Editing a nanobody against a cupin surface

The surface this nanobody covers is a cluster of loops and neighbouring strands on a cupin domain-containing protein from Hyphomicrobiales. It mixes tryptophans, small nonpolar side chains and a few charged groups. All structures and binding effects here are inferred by computation rather than measured.

The target sequence: MNMNTHPRSNGELRCFGNTLVAIRFSSLASDDKISVIEHWMPWGETPPLHVHHREDEVFHLLEGEMRFQIGQREVRASARQTLVAPKGIPHSFRVESVAGAHCLTITWR

The starting nanobody: QVQLQESGGGLVQAGGSLRLSCAGSGRTVSFASMAWFRQAPGKEREFVSSIFLRGDITVYRDSVKGRFTIARDNAANAVYLQMNSLKPEDTAVYYCAATAARSYDDYWGQGTQVTVSS

Here is the predicted structure of the unmutated complex.
């Protein structure tokens, strides 16, 4: 397999509100519609409750602690834990560690 | 038992600068990340900046980007907050906080007052 990669400083860092992100792999560039995004989030960061109708979303914690709402379930996760927010199921989260959380999100269709 | 100690607060005129420092004391716990929060009278505590110590990755509240810089200090489990171009709305008690690397326990300092006069 020919792996033509262009090394960067571990992906370019971009700000979205109070969150810093690095896009490690973009679904816009892949036939299989996979994306991998790395997040560094401050305490209290919480997106609105939302639903992905066509993709599952996987969260893998690298540092810190987060609380997830996935459907009717509340689940806590910390470093090395992995959660799935299945397509069609509403979900949200909140960063609970006071100095922030670091995680990967992977979407897959 | 770990205690966080802030220093560097004070009174400064608008447009001025201050540097806050925070260090852990007592029995040392390894921190994964450290942060600054602030609370103005009658307002809710708000996030200011965090640093993830692995890799020195920093994040900022939008209203302080470009004016404040968080960075690792010389000592382990120590950080500073360089605050430039200060505005009266930056007036608050500033709190240092940290998250332990293994337990994810939260640690808070006692706060240091920053007052920015117009």
């Amino acid at each position: 397999m020919n792996m033509n990669t262009h090394p960067r400083s571990n992906g370019e860092l971009r700000c979205f509100g109070n969150t810093l992100v690095a896009i490690r792999f973009s679904s816009l560039a892949s036939d299989d519609k996979i994306s991998v995004i790395e997040h560094w989030m401050p305490w209290g960061e919480t997106p609105p409750l939302h639903v992905h109708h066509r993709e599952d979303e996987v969260f893998h914690l690298l540092e810190g602690e987060m609380r997830f709402q996935i459907g009717q379930r509340e689940v806590r996760a910390s470093a090395r834990q992995t959660l799935v927010a299945p397509k069609g199921i509403p979900h949200s989260f909140r960063v609970e560690s006071v100095a922030g959380a670091h995680c990967l999100t992977i979407t897959w269709r | 038992q770990v205690q966080l100690q802030e220093s560097g607060g004070g009174l400064v005129q608008a447009g001025g600068s201050l540097r806050l420092s925070c260090a852990g004391s007592g029995r040392t716990v390894s921190f994964a990340s450290m942060a600054w929060f602030r609370q103005a009278p009658g307002k809710e505590r708000e996030f200011v900046s965090s640093i993830f110590l692995r890799g020195d990755i920093t994040v900022y509240r939008d209203s302080v980007k470009g004016r404040f810089t968080i960075a690792r200090d010389n000592a382990a489990n120590a950080v500073y907050l360089q605050m430039n171009s200060l505005k009266p709305e930056d007036t608050a008690v500033y709190y240092c906080a940290a998250t332990a690397a293994r337990s994810y326990d939260d640690y808070w300092g006692q706060g240091t007052q920053v007052t920015v006069s117009s």

Numbering runs sequentially along each chain, without an antibody scheme. The nanobody makes contact through its three binding loops, CDR1 to CDR3, and its framework. Each variant is made from and compared with the reference, the best design so far.

Asp106Asn edits a CDR3 aspartate that rests against target Val98 and hydrogen-bonds to its backbone. With this edit, the complex is predicted to form more readily. Asparagine keeps those contacts, touches target Ser97 and bonds to the backbone of target Glu96, probably because its amide can donate a hydrogen bond where aspartate cannot. This variant becomes the reference.

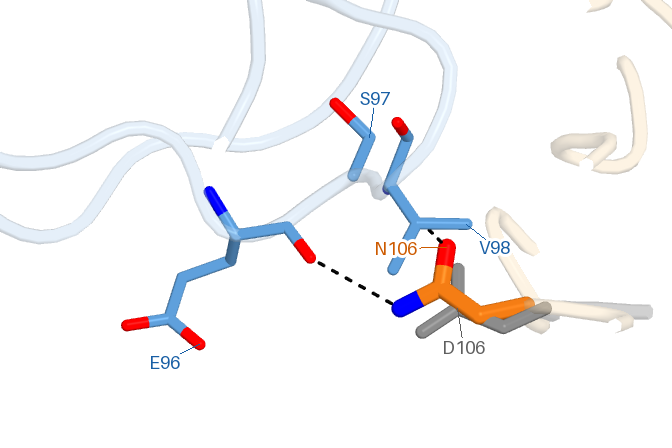
Asp106Asn, with the old side chain in gray, the new one in orange, and target Glu96, Ser97 and Val98 in blue. Dashes in these pictures mark polar contacts in a single prediction; the text counts only contacts that most of the models share.

In CDR2, Arg54 only grazes target Glu63. Given Arg54Glu, the variant is expected to fall short of the reference in binding. The new negative charge sits close to that glutamate, so repulsion is the likely cause.

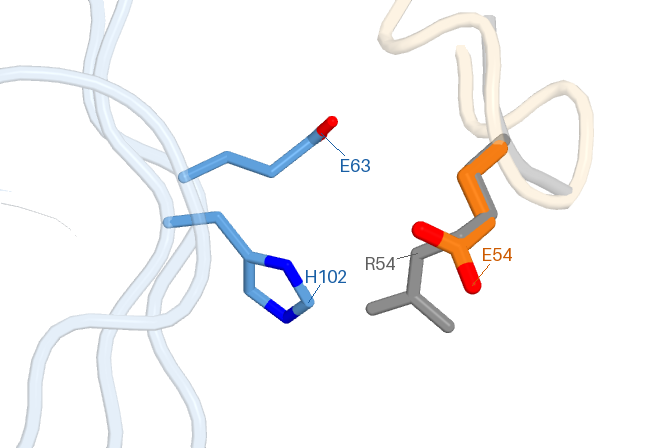
Arg54Glu with target Glu63 and His102.

Thr99 in CDR3 lies against target Ser97 and hydrogen-bonds to the backbone of target Val98 and Ala99. Thr99Gln is thought to leave the nanobody far less able to bind. No reliable bound arrangement emerges, so the new contacts are unknown, though glutamine may simply be too long.

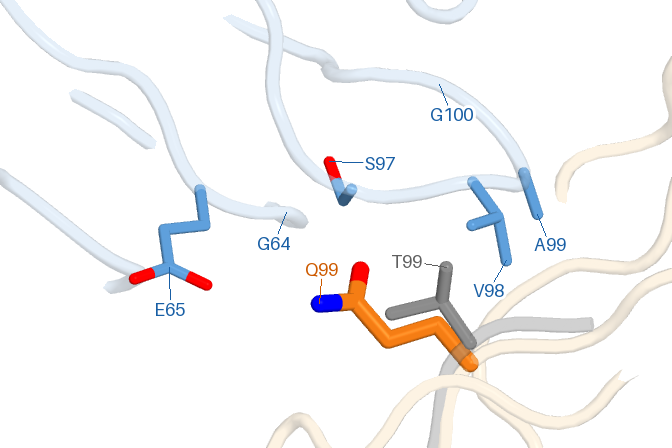
Thr99Gln with target Ser97, Val98, Ala99 and Gly100.

Ile57 in CDR2 leans on target Trp40. If the nanobody takes Ile57Thr, its modelled complex forms about as readily. Threonine still meets the ring, suggesting that a smaller branched side chain suffices. The reference keeps isoleucine.

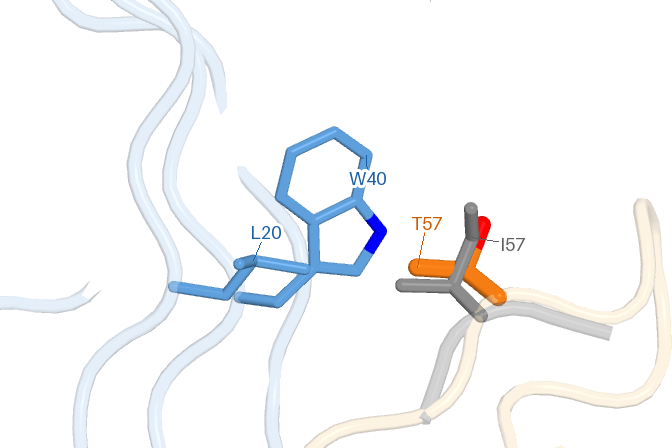
Ile57Thr with target Leu20 and Trp40.

Tyr104 in CDR3 spreads across target Gly64, Glu65, Ser78 and Ala79. Given Tyr104Arg, binding is expected to fall below that of the reference. Arginine trades that packing for a hydrogen bond to target Ser78, and a long, charged side chain may fit this patch poorly.

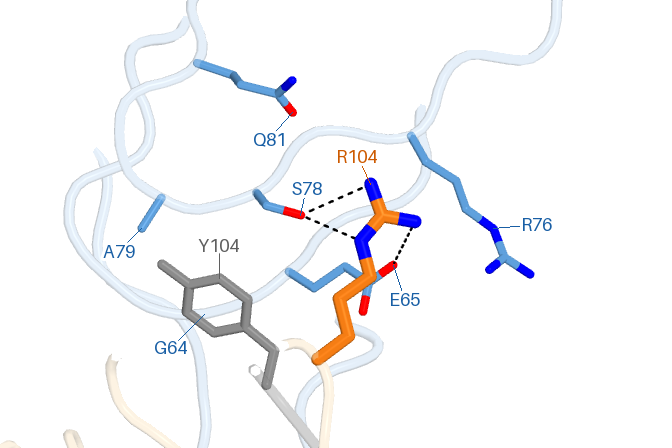
Tyr104Arg with target Gly64, Glu65, Arg76, Ser78 and Ala79.

Ile57Val shortens the binder isoleucine resting on target Trp40. The variant is predicted to be about as able to bind. Valine, like threonine, preserves the contact, so the extra carbon seems dispensable. The reference is unchanged.

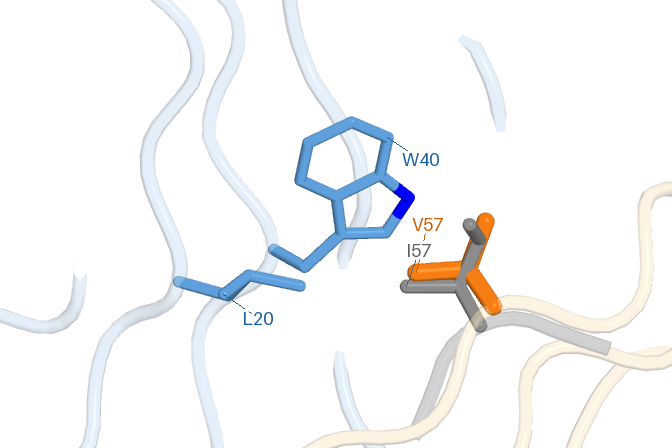
Ile57Val with target Leu20 and Trp40.

Phe52 in CDR2 nestles among target Trp40, Gly100, Ala101 and His102. With Phe52Leu, the complex is predicted to form far less readily. Leucine reaches the tryptophan and histidine but loses the glycine and alanine, and nearby contacts rearrange. Spanning this site probably takes a broad, flat ring.

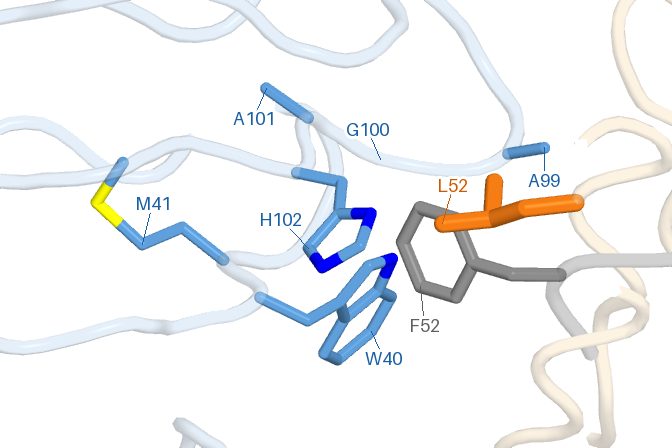
Phe52Leu with target Trp40, Gly100, Ala101 and His102.

Asp56 in CDR2 makes no lasting contact with the target. Given Asp56Gly, the variant is expected to roughly equal the reference in binding. Glycine makes none either, which likely explains the tie, and the edit is not kept.

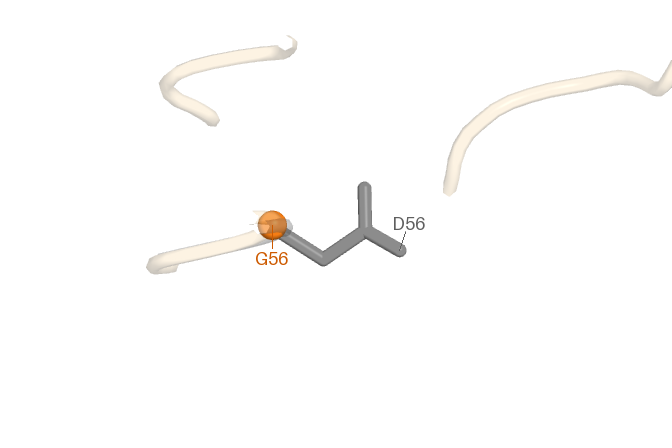
Asp56Gly, with no target residue near enough to draw.

Tyr104Ser replaces the binder ring covering target Gly64, Glu65, Ser78 and Ala79. It is thought to leave the nanobody better able to bind. Serine touches target Gly64 and hydrogen-bonds to its backbone. Elsewhere, binder Ala32 meets target Glu63, while binder Asn106 loses its bond to target Glu96. A small polar side chain may let the loop settle more comfortably. The reference is now Tyr104Ser/Asp106Asn.

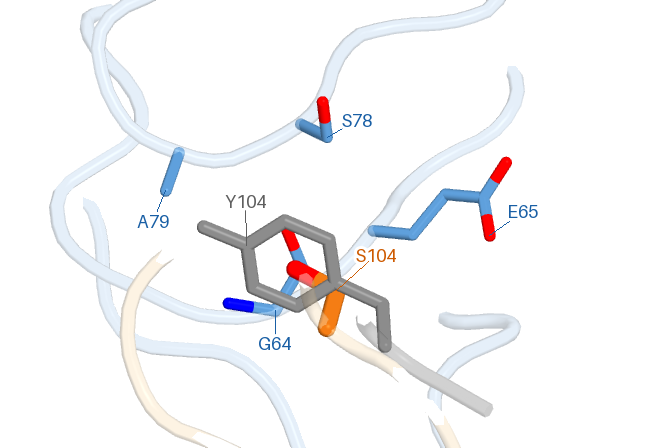
Tyr104Ser with target Gly64, Glu65, Ser78 and Ala79.

Binder Asn106 still touches target Val98 and bonds to its backbone. If it undergoes Asn106Gly, the modelled complex forms less readily. Glycine hardly reaches the valine and the nanobody shifts on the target, suggesting that the side chain serves as an anchor.

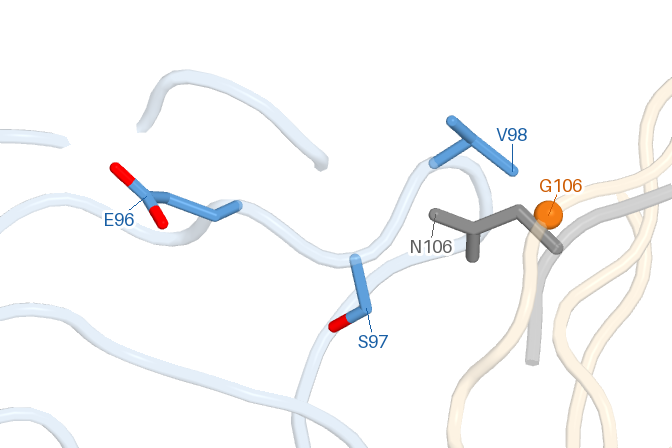
Asn106Gly with target Glu96, Ser97 and Val98.

The binder's own Ala101, in CDR3, brushes target Glu63. Given Ala101Leu, the variant is expected to trail the reference in binding. Leucine only skims target Ala79, while the backbone of binder Arg102 loses a hydrogen bond to target Glu63. The added bulk may disturb the loop.

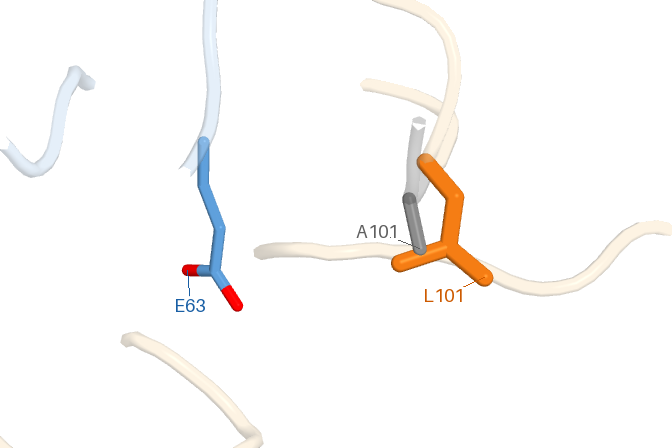
Ala101Leu with target Glu63.

Met34 in CDR1 has only marginal contact with target Ala99. Met34Tyr is predicted to leave the nanobody less able to bind. Tyrosine's contact is just as marginal, so the interface offers no clear explanation.

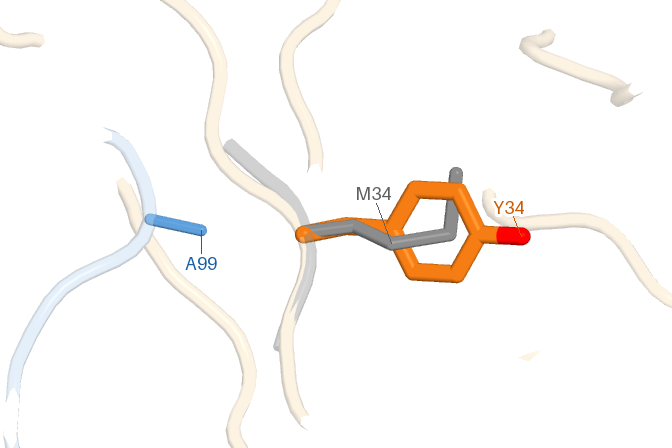
Met34Tyr with target Ala99.

Asn106Tyr replaces the binder amide bonded to the backbone of target Val98. The complex is then computed to form far less readily. Tyrosine touches the valine without the hydrogen bond, and binder Ser33 loses its bond to target Ala99. The ring probably crowds a closely fitted region.

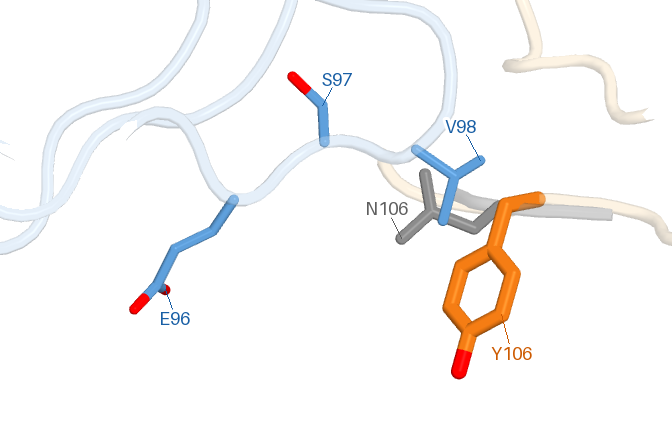
Asn106Tyr with target Glu96, Ser97 and Val98.

Phe52Tyr adds a hydroxyl to the binder ring among target Trp40, Gly100, Ala101 and His102. The variant is expected to bind about as well as the reference. Tyrosine loses the histidine contact, holds the others and bonds to the backbone of target Met41, which fits the idea that the ring is what matters. Phenylalanine stays.

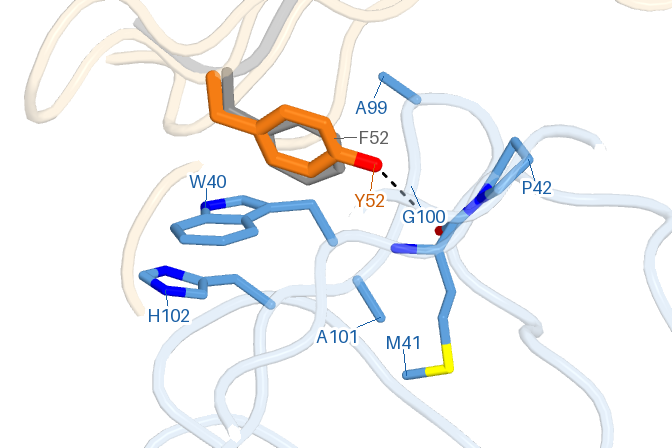
Phe52Tyr with target Trp40, Met41, Gly100, Ala101 and His102.

Thr58 in CDR2 scarcely reaches target Leu20. Thr58Asp is thought to leave the nanobody about as able to bind. Aspartate is equally peripheral, and a new hydrogen bond from binder Lys65 to the backbone of target Gly17 brings no evident benefit. The edit is not kept.

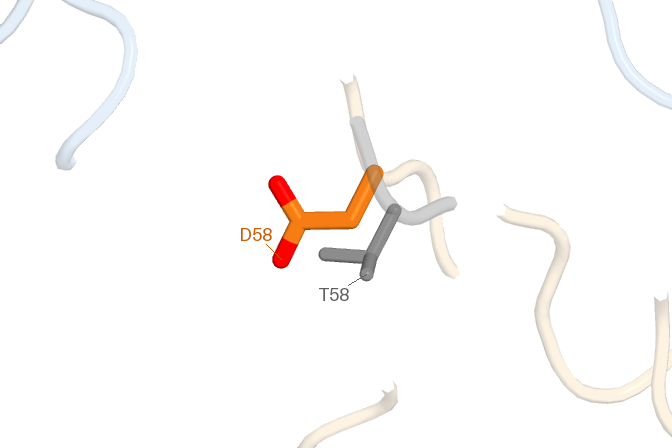
Thr58Asp, with no target residue near enough to draw.

Binder Thr99 now touches target Ser97 and Ala99 and bonds to the backbone of target Val98 and Ala99. With Thr99Asn, the complex is predicted to form less readily. Asparagine keeps all this and adds a bond to target Gly100, but binder Arg102 loses its bond to target Glu63. Shape may count for more here than an extra hydrogen bond.

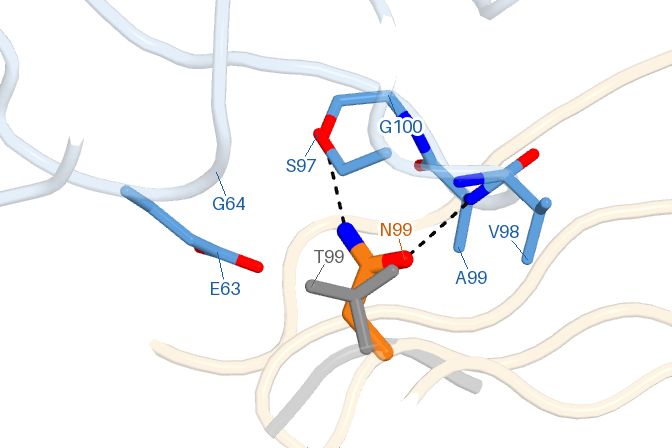
Thr99Asn with target Glu63, Ser97, Val98, Ala99 and Gly100.

Thr99Ser removes a methyl group from the same threonine, which sits against target Ser97 through Ala99. Given this edit, binding is expected to fall short of the reference. Serine retains the backbone hydrogen bonds but loses the packing, and binder Arg102 and Ser104 lose their bonds to the target. The methyl likely helps seat CDR3.

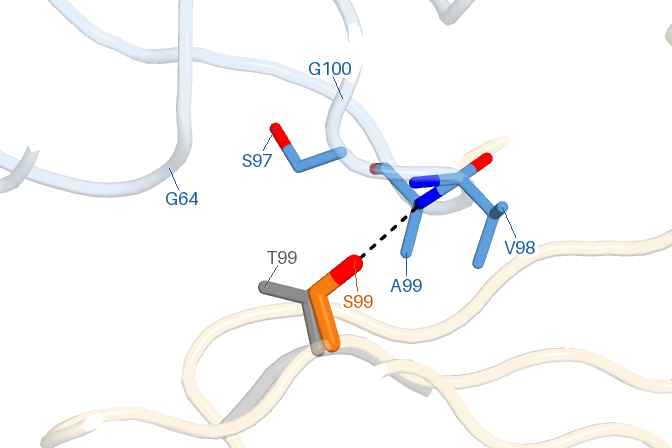
Thr99Ser with target Gly64, Ser97, Val98 and Ala99.

Binder Ser104 touches target Gly64 and bonds to its backbone. Ser104Leu is predicted to leave the nanobody less able to bind. Leucine still touches the glycine but has no hydroxyl, and the missing hydrogen bond is a plausible cause.

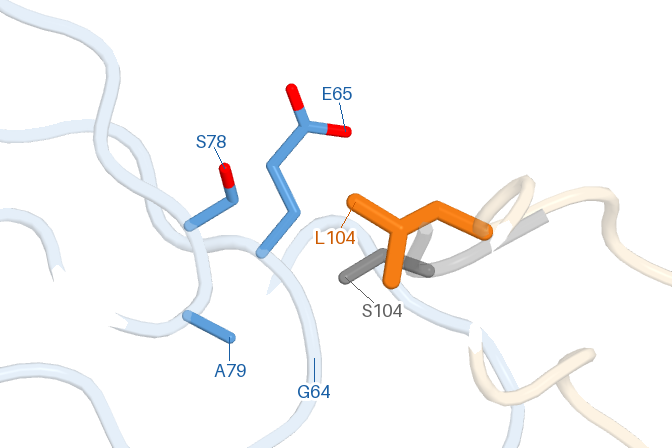
Ser104Leu with target Gly64, Glu65, Ser78 and Ala79.

Ala98 in CDR3 lightly brushes target Val98 and Ala99. With Ala98Ser, the modelled complex forms about as readily. Serine's contacts are just as faint. Binder Ser33, Leu53 and Arg54 gain hydrogen bonds to target Glu63 while Ser33 lets go of target Ala99, changes that may cancel out. The reference stands.

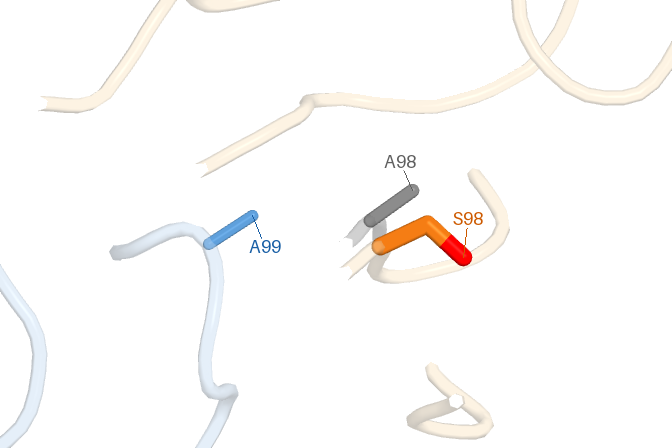
Ala98Ser with target Ala99.

The best design overall is Tyr104Ser/Asp106Asn. It is predicted to bind far better than the starting nanobody, with moderate confidence in the modelled interface.

Its sequence: QVQLQESGGGLVQAGGSLRLSCAGSGRTVSFASMAWFRQAPGKEREFVSSIFLRGDITVYRDSVKGRFTIARDNAANAVYLQMNSLKPEDTAVYYCAATAARSSDNYWGQGTQVTVSS

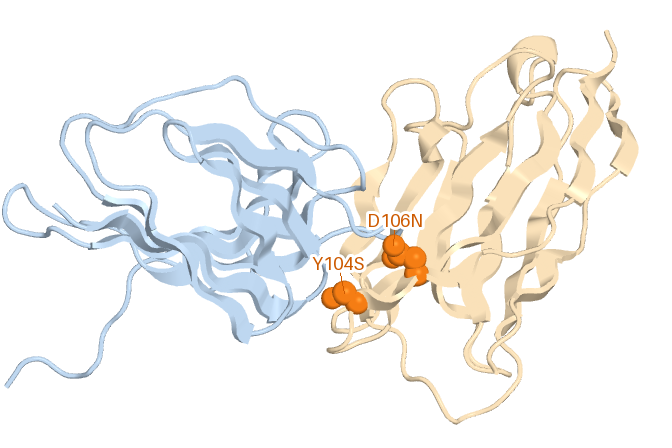
The whole final complex, with the target in pale blue, the nanobody in pale orange and the Tyr104Ser/Asp106Asn side chains as orange spheres.

The predictions favor a binder that grips this target's loop backbone with compact polar side chains. The target stretch from Ser97 to Ala99 is central, held by binder Ser33, Thr99 and Asn106, with framework Phe37 and Trp108 against target Val98. Binder position 99 does best with threonine's hydroxyl and methyl, position 106 with a neutral amide, and position 104 with a small hydrogen-bonding side chain facing target Gly64. Binder position 52 needs an aromatic ring, phenylalanine or tyrosine, beside target Trp40.

Binder positions 56, 57, 58 and 98 tolerate the edits tried without gaining from them. The predictions argue against a negative charge at binder position 54 near target Glu63, against the bulkier replacements tried at 34, 99, 101, 104 and 106, and against trimming the side chains at 52, 99 and 106.